A minibinder for an Exiguobacterium CxxH/CxxC protein

The target is a CxxH/CxxC protein of the BA_5709 family from Exiguobacterium, or possibly one domain of it: MKKRRRFFFKEEKAVEKKVCKEHVEIALDIIVDETGEYPLLEELSTSGQVKCEFCDADATYVVSSKK

The starting binder has 94 residues: NNNNHQPLTPAMRRIIRTLRLLVRAIAAAAGDDDLGEEDLKQYEKALSTLEGADAFRARVYRRWGDKLSPEHAKQLDLIVRVKKDKIEANIRAS

Predicted structure:
Amino acid sequence: MKKRRRFFFKEEKAVEKKVCKEHVEIALDIIVDETGEYPLLEELSTSGQVKCEFCDADATYVVSSKK
Amino acid sequence: NNNNHQPLTPAMRRIIRTLRLLVRAIAAAAGDDDLGEEDLKQYEKALSTLEGADAFRARVYRRWGDKLSPEHAKQLDLIVRVKKDKIEANIRAS
């Protein structure tokens, strides 16, 4: 038998991370760990009113597990 | 343990996993069974310079261009852009 505190943190939907170009790579890695597939990478069409999840810089990319 | 090169940093390993998955997905969609570990190593090495990043993109288009879906082409272009932006930032910082 196994007892794990860390069960599932799998989010089947709406896994998005908005990030600056310095932190795109970390975000990609996290999504790969969570889903096992290559993440979708999108460019934000306008520089941001949204800040990077990892710092205070403007977000310029979205990394997601869409589809 | 200095055998003429250094181990990959954690940051370099992160982009390499995404790159490998994307290149494997492209090859699979194209029906290409010849993609090997040596090919993947060459692709990851290329992304260390601006010229190499452009060459990597061109090689993918040359190898699978007729079979490259719009989605895969977009993802390829974006991962190359991400890497080039990082390289440019490093140059400017030095």

The site has two parts. A target helix presents acidic Glu22, Glu25, Asp29 and Asp33 alongside nonpolar Val24, Ile26, Leu28 and Val32. A target loop carrying Tyr38 and Pro39 then leads to a strand surface formed by Leu40, Leu41, Glu42, Glu43 and Tyr61. The binder's first helix lies against the target's helix and loop, while its fourth covers the strands and reaches the start of the target helix.

All structures and outcomes here are predictions, with no laboratory measurement behind them. Each candidate is made from and compared with the baseline, the best design so far, which is initially the starting binder.

The first candidate changes Arg13 to Lys and Thr18 to Val in the binder's first helix. The arginine has no steady partner, while the threonine rests on target Leu28 and Pro39. The pair is predicted to be harmless. Valine keeps both contacts and lysine gains none, suggesting that the threonine hydroxyl adds little on this nonpolar patch.

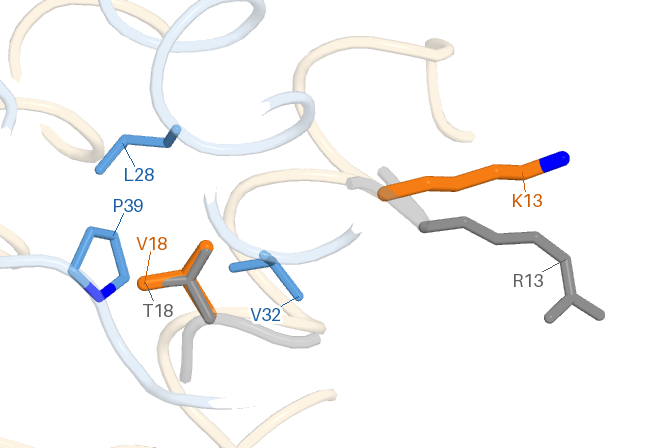
Binder Thr18 to Val and Arg13 to Lys are shown with target Leu28, Val32 and Pro39, the old binder laid onto the new pose, with old side chains gray, new ones orange and target residues blue. Only one of the repeated predictions is pictured each time, with dashes for its possible hydrogen bonds; the discussion ignores those that don't recur across predictions.

In the binder's fourth helix, Lys74 to Glu accompanies Leu78 to Tyr. The lysine grazes target Glu42, and the leucine lies against target Leu41 and Glu42. The result is computed to be strongly unfavorable, and no reliable pose emerges. Charge repulsion or crowding by the larger ring could be responsible.

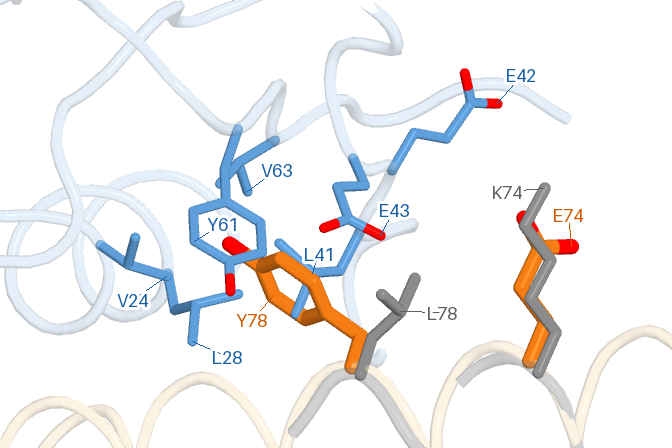
Binder Leu78 to Tyr and Lys74 to Glu are laid onto the baseline pose near target Leu41, Glu42, Glu43 and Tyr61.

The next changes are Arg17 to Leu and Gln75 to Met. Binder Arg17 forms salt bridges with target Asp29 and Asp33, while binder Gln75 touches target Leu40 and Leu41 and hydrogen bonds to the latter's backbone. Replacing both is computed to be roughly neutral. The leucine meets target Val32, and the methionine spreads across target Tyr38 through Leu41. Added nonpolar contact may offset the lost polar bonds.

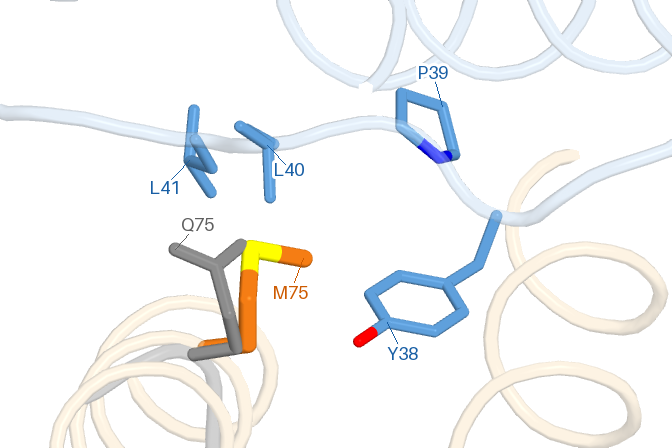
Binder Gln75 to Met is shown with target Tyr38, Pro39, Leu40 and Leu41.

Another candidate combines Leu22 to Trp, where the binder's first helix meets target Tyr38, with Gln75 to Glu, beside target Leu40 and Leu41. This is predicted to be harmful, and the binder's placement becomes uncertain. Tryptophan may be too large, and glutamate, unlike glutamine, cannot normally donate a hydrogen bond to a backbone carbonyl.

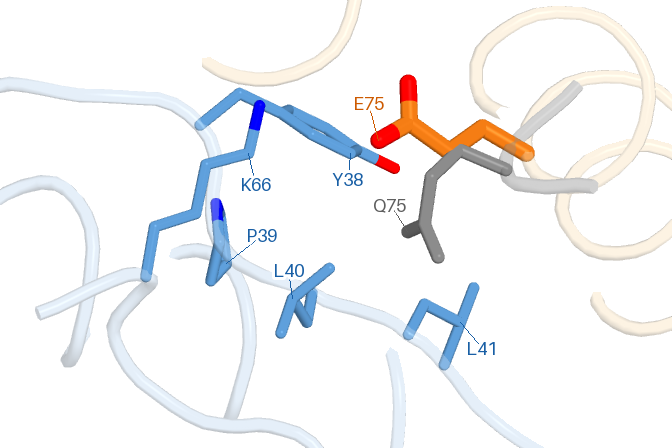
Binder Gln75 to Glu appears with target Tyr38 through Leu41 and Lys66.

Binder Leu22 and Ala25 both lean on target Tyr38. Changing Leu22 to Tyr and Ala25 to Val is computed to be unfavorable. There is no dependable pose to inspect, but enlarging two neighbors of the same ring could leave it too little room.

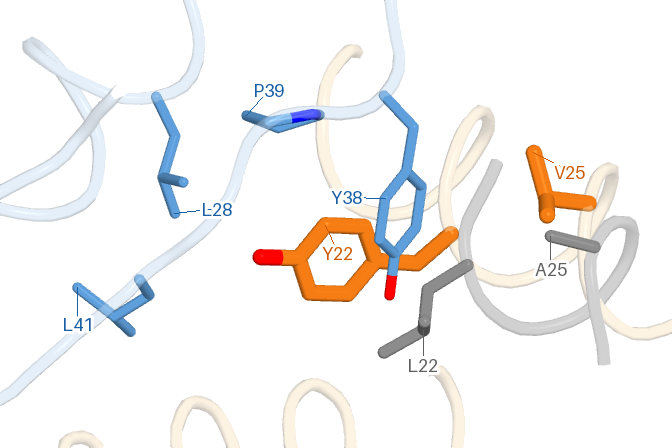
Binder Leu22 to Tyr and Ala25 to Val are shown with target Leu28, Tyr38, Pro39 and Leu41.

Arg14 to Lys and Arg81 to Lys come next. Binder Arg14 lies across target Glu25, Ile26 and Asp29, forming a salt bridge with the last, while binder Arg81 only brushes target Tyr61. The exchange is predicted to be harmless. Lys14 keeps the bridge with less packing, and Lys81 pairs with target Glu43. Retaining positive charge may be enough here, although the baseline stays as it is.

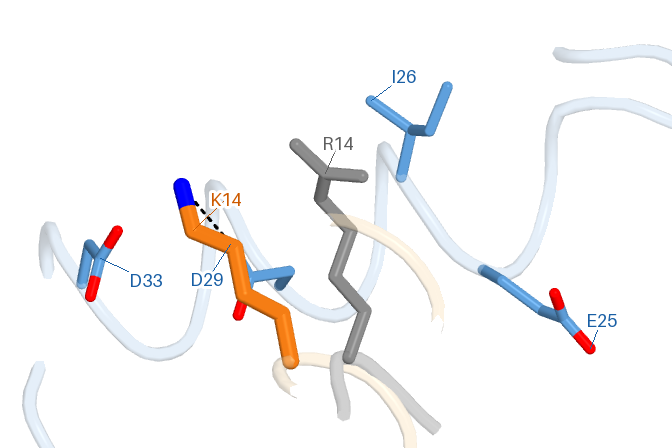
Binder Arg14 to Lys is shown with target Glu25, Ile26, Asp29 and Asp33.

The binder's neighbors of target Tyr38 change again, now Leu22 to Lys and Ala25 to Gln. The computed effect is strongly unfavorable, with no trustworthy arrangement of the complex. Long polar side chains are probably poor substitutes for compact hydrocarbon against the ring.

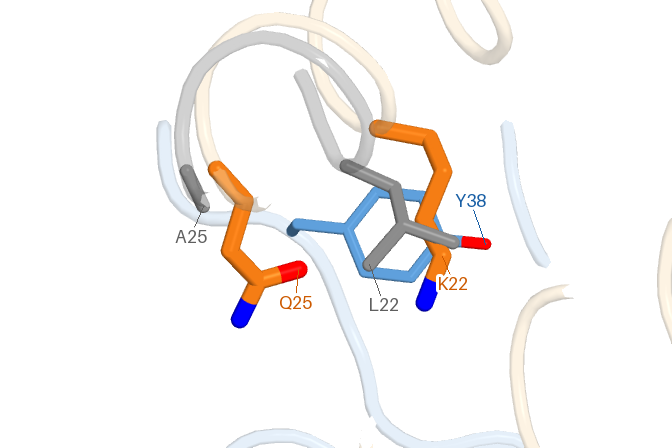
Binder Leu22 to Lys and Ala25 to Gln appear beside target Tyr38.

Ile15 to Val is paired with Phe56 to Met. Binder Ile15 touches target Glu25, whereas Phe56, in the binder's third helix, has no steady target contact. This candidate is computed to be favorable and becomes the baseline, carrying both changes forward. Valine still touches target Glu25 and methionine finds no partner, so these contacts do not explain the gain.

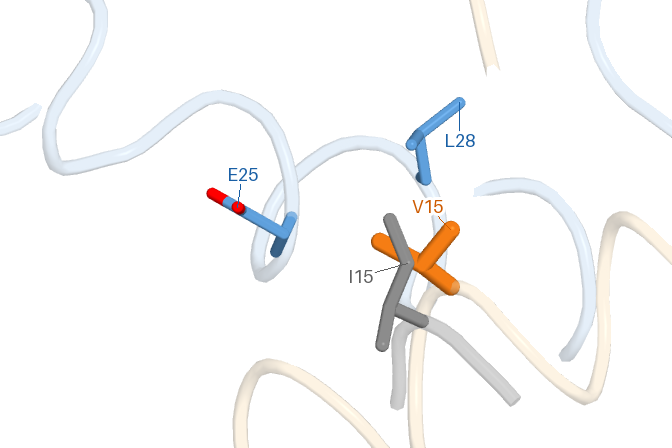
Binder Ile15 to Val is shown with target Glu25 and Leu28.

In this baseline, binder Glu71 sits near the like-charged target Glu42, and binder Arg81 forms a salt bridge with target Glu43. Changing Glu71 to Arg and Arg81 to Ile is predicted to be very harmful, leaving the pose unresolved. Losing the bridge may outweigh any relief of repulsion, though the two effects cannot be separated.

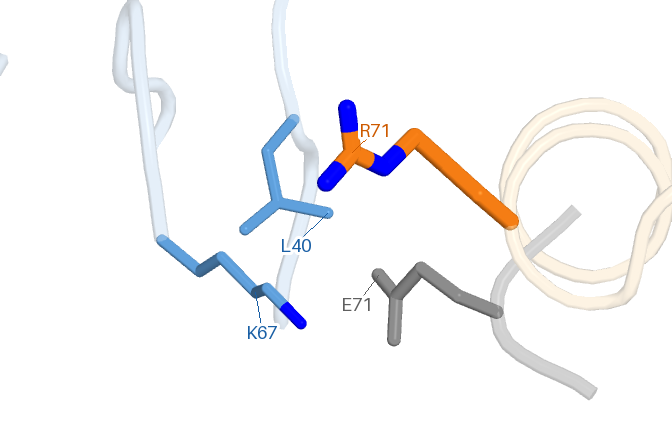
Binder Glu71 to Arg is shown with target Leu40 and Lys67.

Arg17 to Leu returns, this time with Leu22 to Phe. The arginine pairs with target Asp29 and Asp33 and touches target Val32, while binder Leu22 meets target Tyr38. Together the changes are computed to be strongly unfavorable. Leu17 loses the bridges and scarcely reaches target Val32, while Phe22 stays on target Tyr38. Since Leu17 is tolerated alongside Met75 earlier, either phenylalanine fits poorly or the lost bridges go uncompensated here.

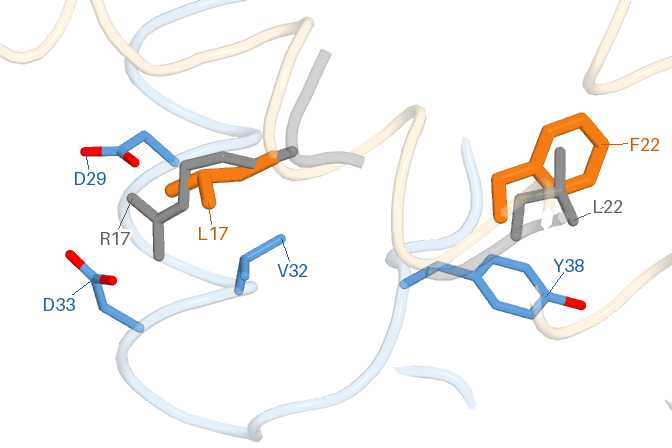
Binder Arg17 to Leu and Leu22 to Phe appear with target Asp29, Val32, Asp33 and Tyr38.

The following candidate changes Leu22 to Thr, against target Tyr38, and Asp85 to Thr, where the fourth helix skims target Tyr61. It is predicted to be very harmful and yields no reliable pose. Threonine may cover the Tyr38 ring less well than leucine, but the loss of the aspartate could also matter.

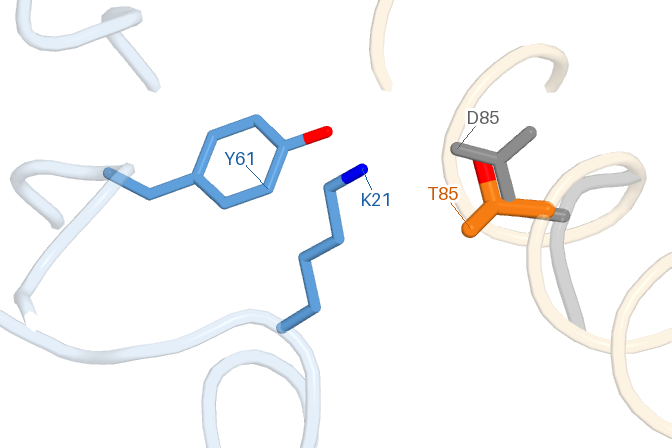
Binder Asp85 to Thr is laid onto the baseline pose near target Lys21 and Tyr61.

Binder Arg14 now rests on target Glu25, Ile26 and Asp29, and binder Leu78 on target Leu41 and Glu43. Arg14 to Glu with Leu78 to Ile is computed to be highly unfavorable, and the binder cannot be placed with confidence. The new carboxylate would face an acidic surface, and isoleucine, which branches nearer the backbone, may fit the strand differently.

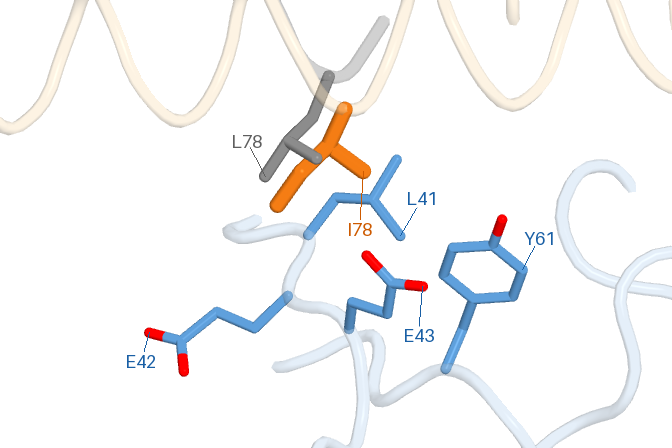
Binder Leu78 to Ile is shown with target Leu41, Glu42, Glu43 and Tyr61.

Arg14 to Gln alters the same contact with the target helix, while Lys74 to Phe replaces the salt bridge partner of target Glu42. The combination is predicted to be harmful. Glutamine touches only target Glu25, and phenylalanine just grazes target Leu41. Removing positive charges opposite acidic residues is a plausible cause.

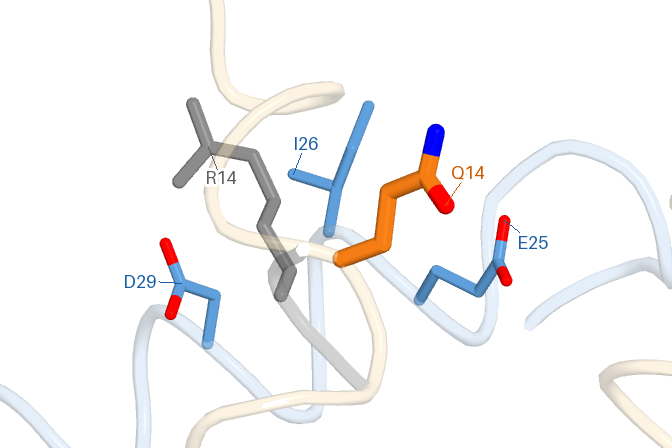
Binder Arg14 to Gln appears with target Glu25, Ile26 and Asp29.

Facing the target loop, binder Thr18 touches target Pro39 and binder Leu22 touches target Tyr38. Thr18 to Met with Leu22 to Tyr is computed to be strongly unfavorable, without a credible pose. Extra bulk on successive turns may hold the first helix away from the loop.

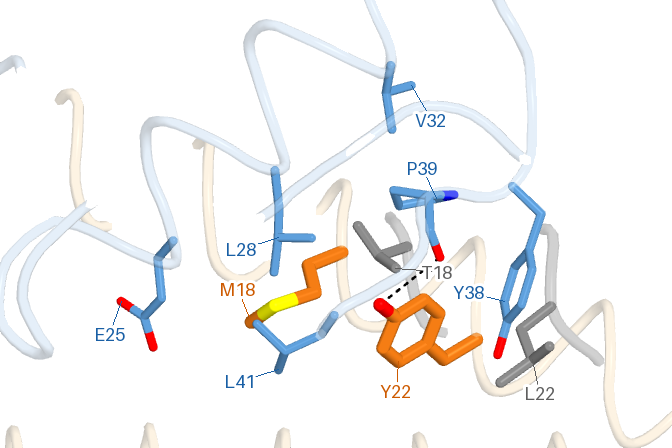
Binder Thr18 to Met and Leu22 to Tyr are shown with target Leu28, Val32, Tyr38 and Pro39.

Leu21 to Met is then combined with Leu78 to Ile. Binder Leu21 nestles among target Val32, Glu37 and Tyr38, and binder Leu78 covers target Leu41 and Glu43. These changes are predicted to be very harmful, and the pose is uncertain. Both retain nonpolar character, which suggests that shape matters. Ile78 recurs in a poor candidate, but is never tested alone.

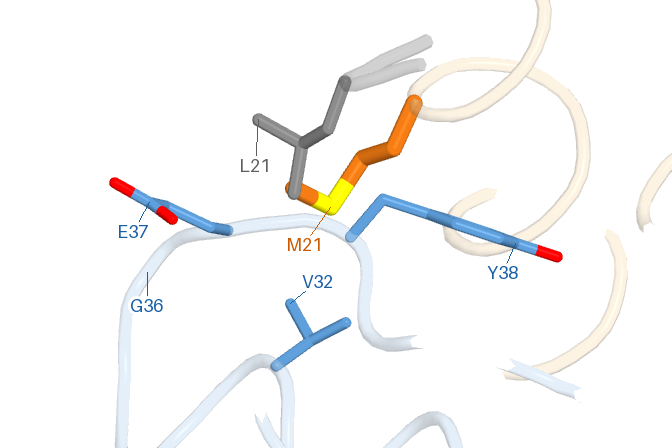
Binder Leu21 to Met appears with target Val32, Gly36, Glu37 and Tyr38.

The next candidate changes Thr18 to Ala, over target Pro39, and Lys83 to Met, at a fourth-helix position without steady target contact. It is computed to be strongly favorable, and both changes enter the baseline. Alanine touches target Leu28 and Pro39, while methionine has no steady partner. Binder Val15 gains contact with target Leu28, binder Ile79 reaches target Leu41, and binder Arg17 hydrogen bonds to the backbone of target Asp29, although binder Lys86 loses its salt bridge with target Glu22. A smaller side chain may let the helices settle closer, but an indirect contribution from Met83 remains possible.

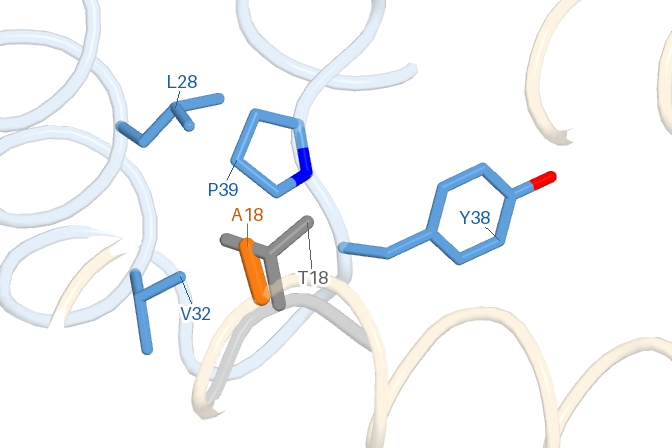
Binder Thr18 to Ala is shown with target Leu28, Val32, Tyr38 and Pro39.

Binder Ala11 touches target Glu25, and binder Gln75 still hydrogen bonds to the backbone of target Leu41. Changing Ala11 to Met and Gln75 to Leu is predicted to be very harmful. Methionine stays on target Glu25 and leucine meets target Tyr38, Leu40 and Leu41, but the hydrogen bond disappears, as do the new contacts of binder Val15, Arg17 and Ile79. Because Met75 is tolerated earlier without that bond, leucine's branched shape or the bulk at position 11 may contribute.

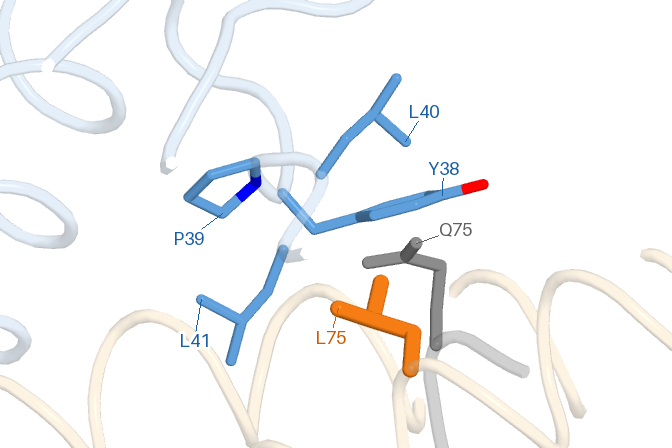
Binder Gln75 to Leu appears with target Tyr38, Pro39, Leu40 and Leu41.

Ala11 to Asn and Arg14 to Tyr replace binder residues that both touch target Glu25, the arginine also pairing with target Asp29. The outcome is computed to be unfavorable. Asparagine keeps its contact and tyrosine lies across target Glu25, Ile26 and Asp29, but the salt bridge is gone, along with the bond from binder Arg17 to the target backbone. Packing seems an incomplete substitute for charge here.

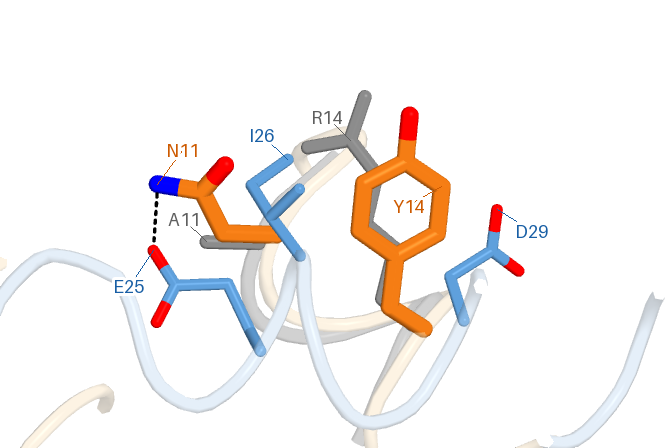
Binder Arg14 to Tyr and Ala11 to Asn are shown with target Glu25, Ile26 and Asp29.

Ala18 to Arg comes with Lys86 to Met. The alanine sits on target Leu28 and Pro39, while the lysine pairs with target Glu25 and hydrogen bonds to the backbone of target Lys21 and Glu22. This candidate is predicted to be very harmful. The pose shifts, with arginine bonding to the backbone of target Pro39 and methionine lying on target Val24, Glu25 and Leu28. A long side chain at position 18 may displace the first helix just as the fourth loses a polar anchor.

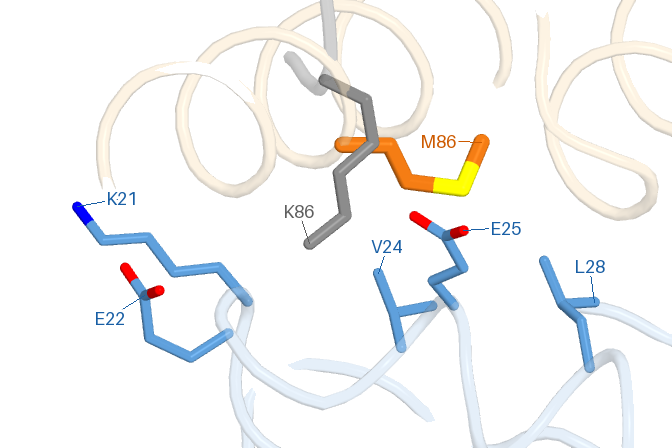
Binder Lys86 to Met appears with target Lys21, Glu22, Val24, Glu25 and Leu28.

The best design overall carries Ile15 to Val, Thr18 to Ala, Phe56 to Met and Lys83 to Met. It is computed to be far more favorable than the start, with a confidently predicted interface.

Its sequence is: NNNNHQPLTPAMRRVIRALRLLVRAIAAAAGDDDLGEEDLKQYEKALSTLEGADAMRARVYRRWGDKLSPEHAKQLDLIVRVMKDKIEANIRAS

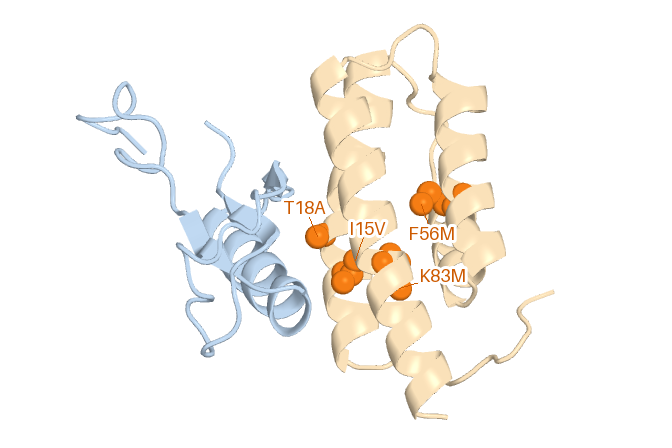
The whole final complex shows the target in pale blue and the binder in pale orange, with side chains that differ from the start as orange spheres.

Against this target, the predictions favor a compact nonpolar center. On the binder's first helix, that means a small residue at position 18 over target Leu28 and Pro39, with Val15 nearby and Leu21, Leu22 and Ala25 around target Tyr38. On the fourth, Leu78 and Ile79 cover target Leu41, and Val82 meets target Val24 and Tyr61. Binder Gln75 supplies a hydrogen bond to the target strand, though methionine is tolerated in one pairing.

Around that center, the predictions favor positive charge: arginine or lysine at binder position 14 for target Asp29, Arg17 for target Asp29 and Asp33, and Lys74, Arg81 and Lys86 for target Glu42, Glu43 and Glu25, respectively. They disfavor bulk at binder position 18, acidic residues facing the target's carboxylates, most losses of those positive charges, and every tested replacement of binder Leu22 or Leu78. Because the changes come in pairs, each single-position preference remains an inference.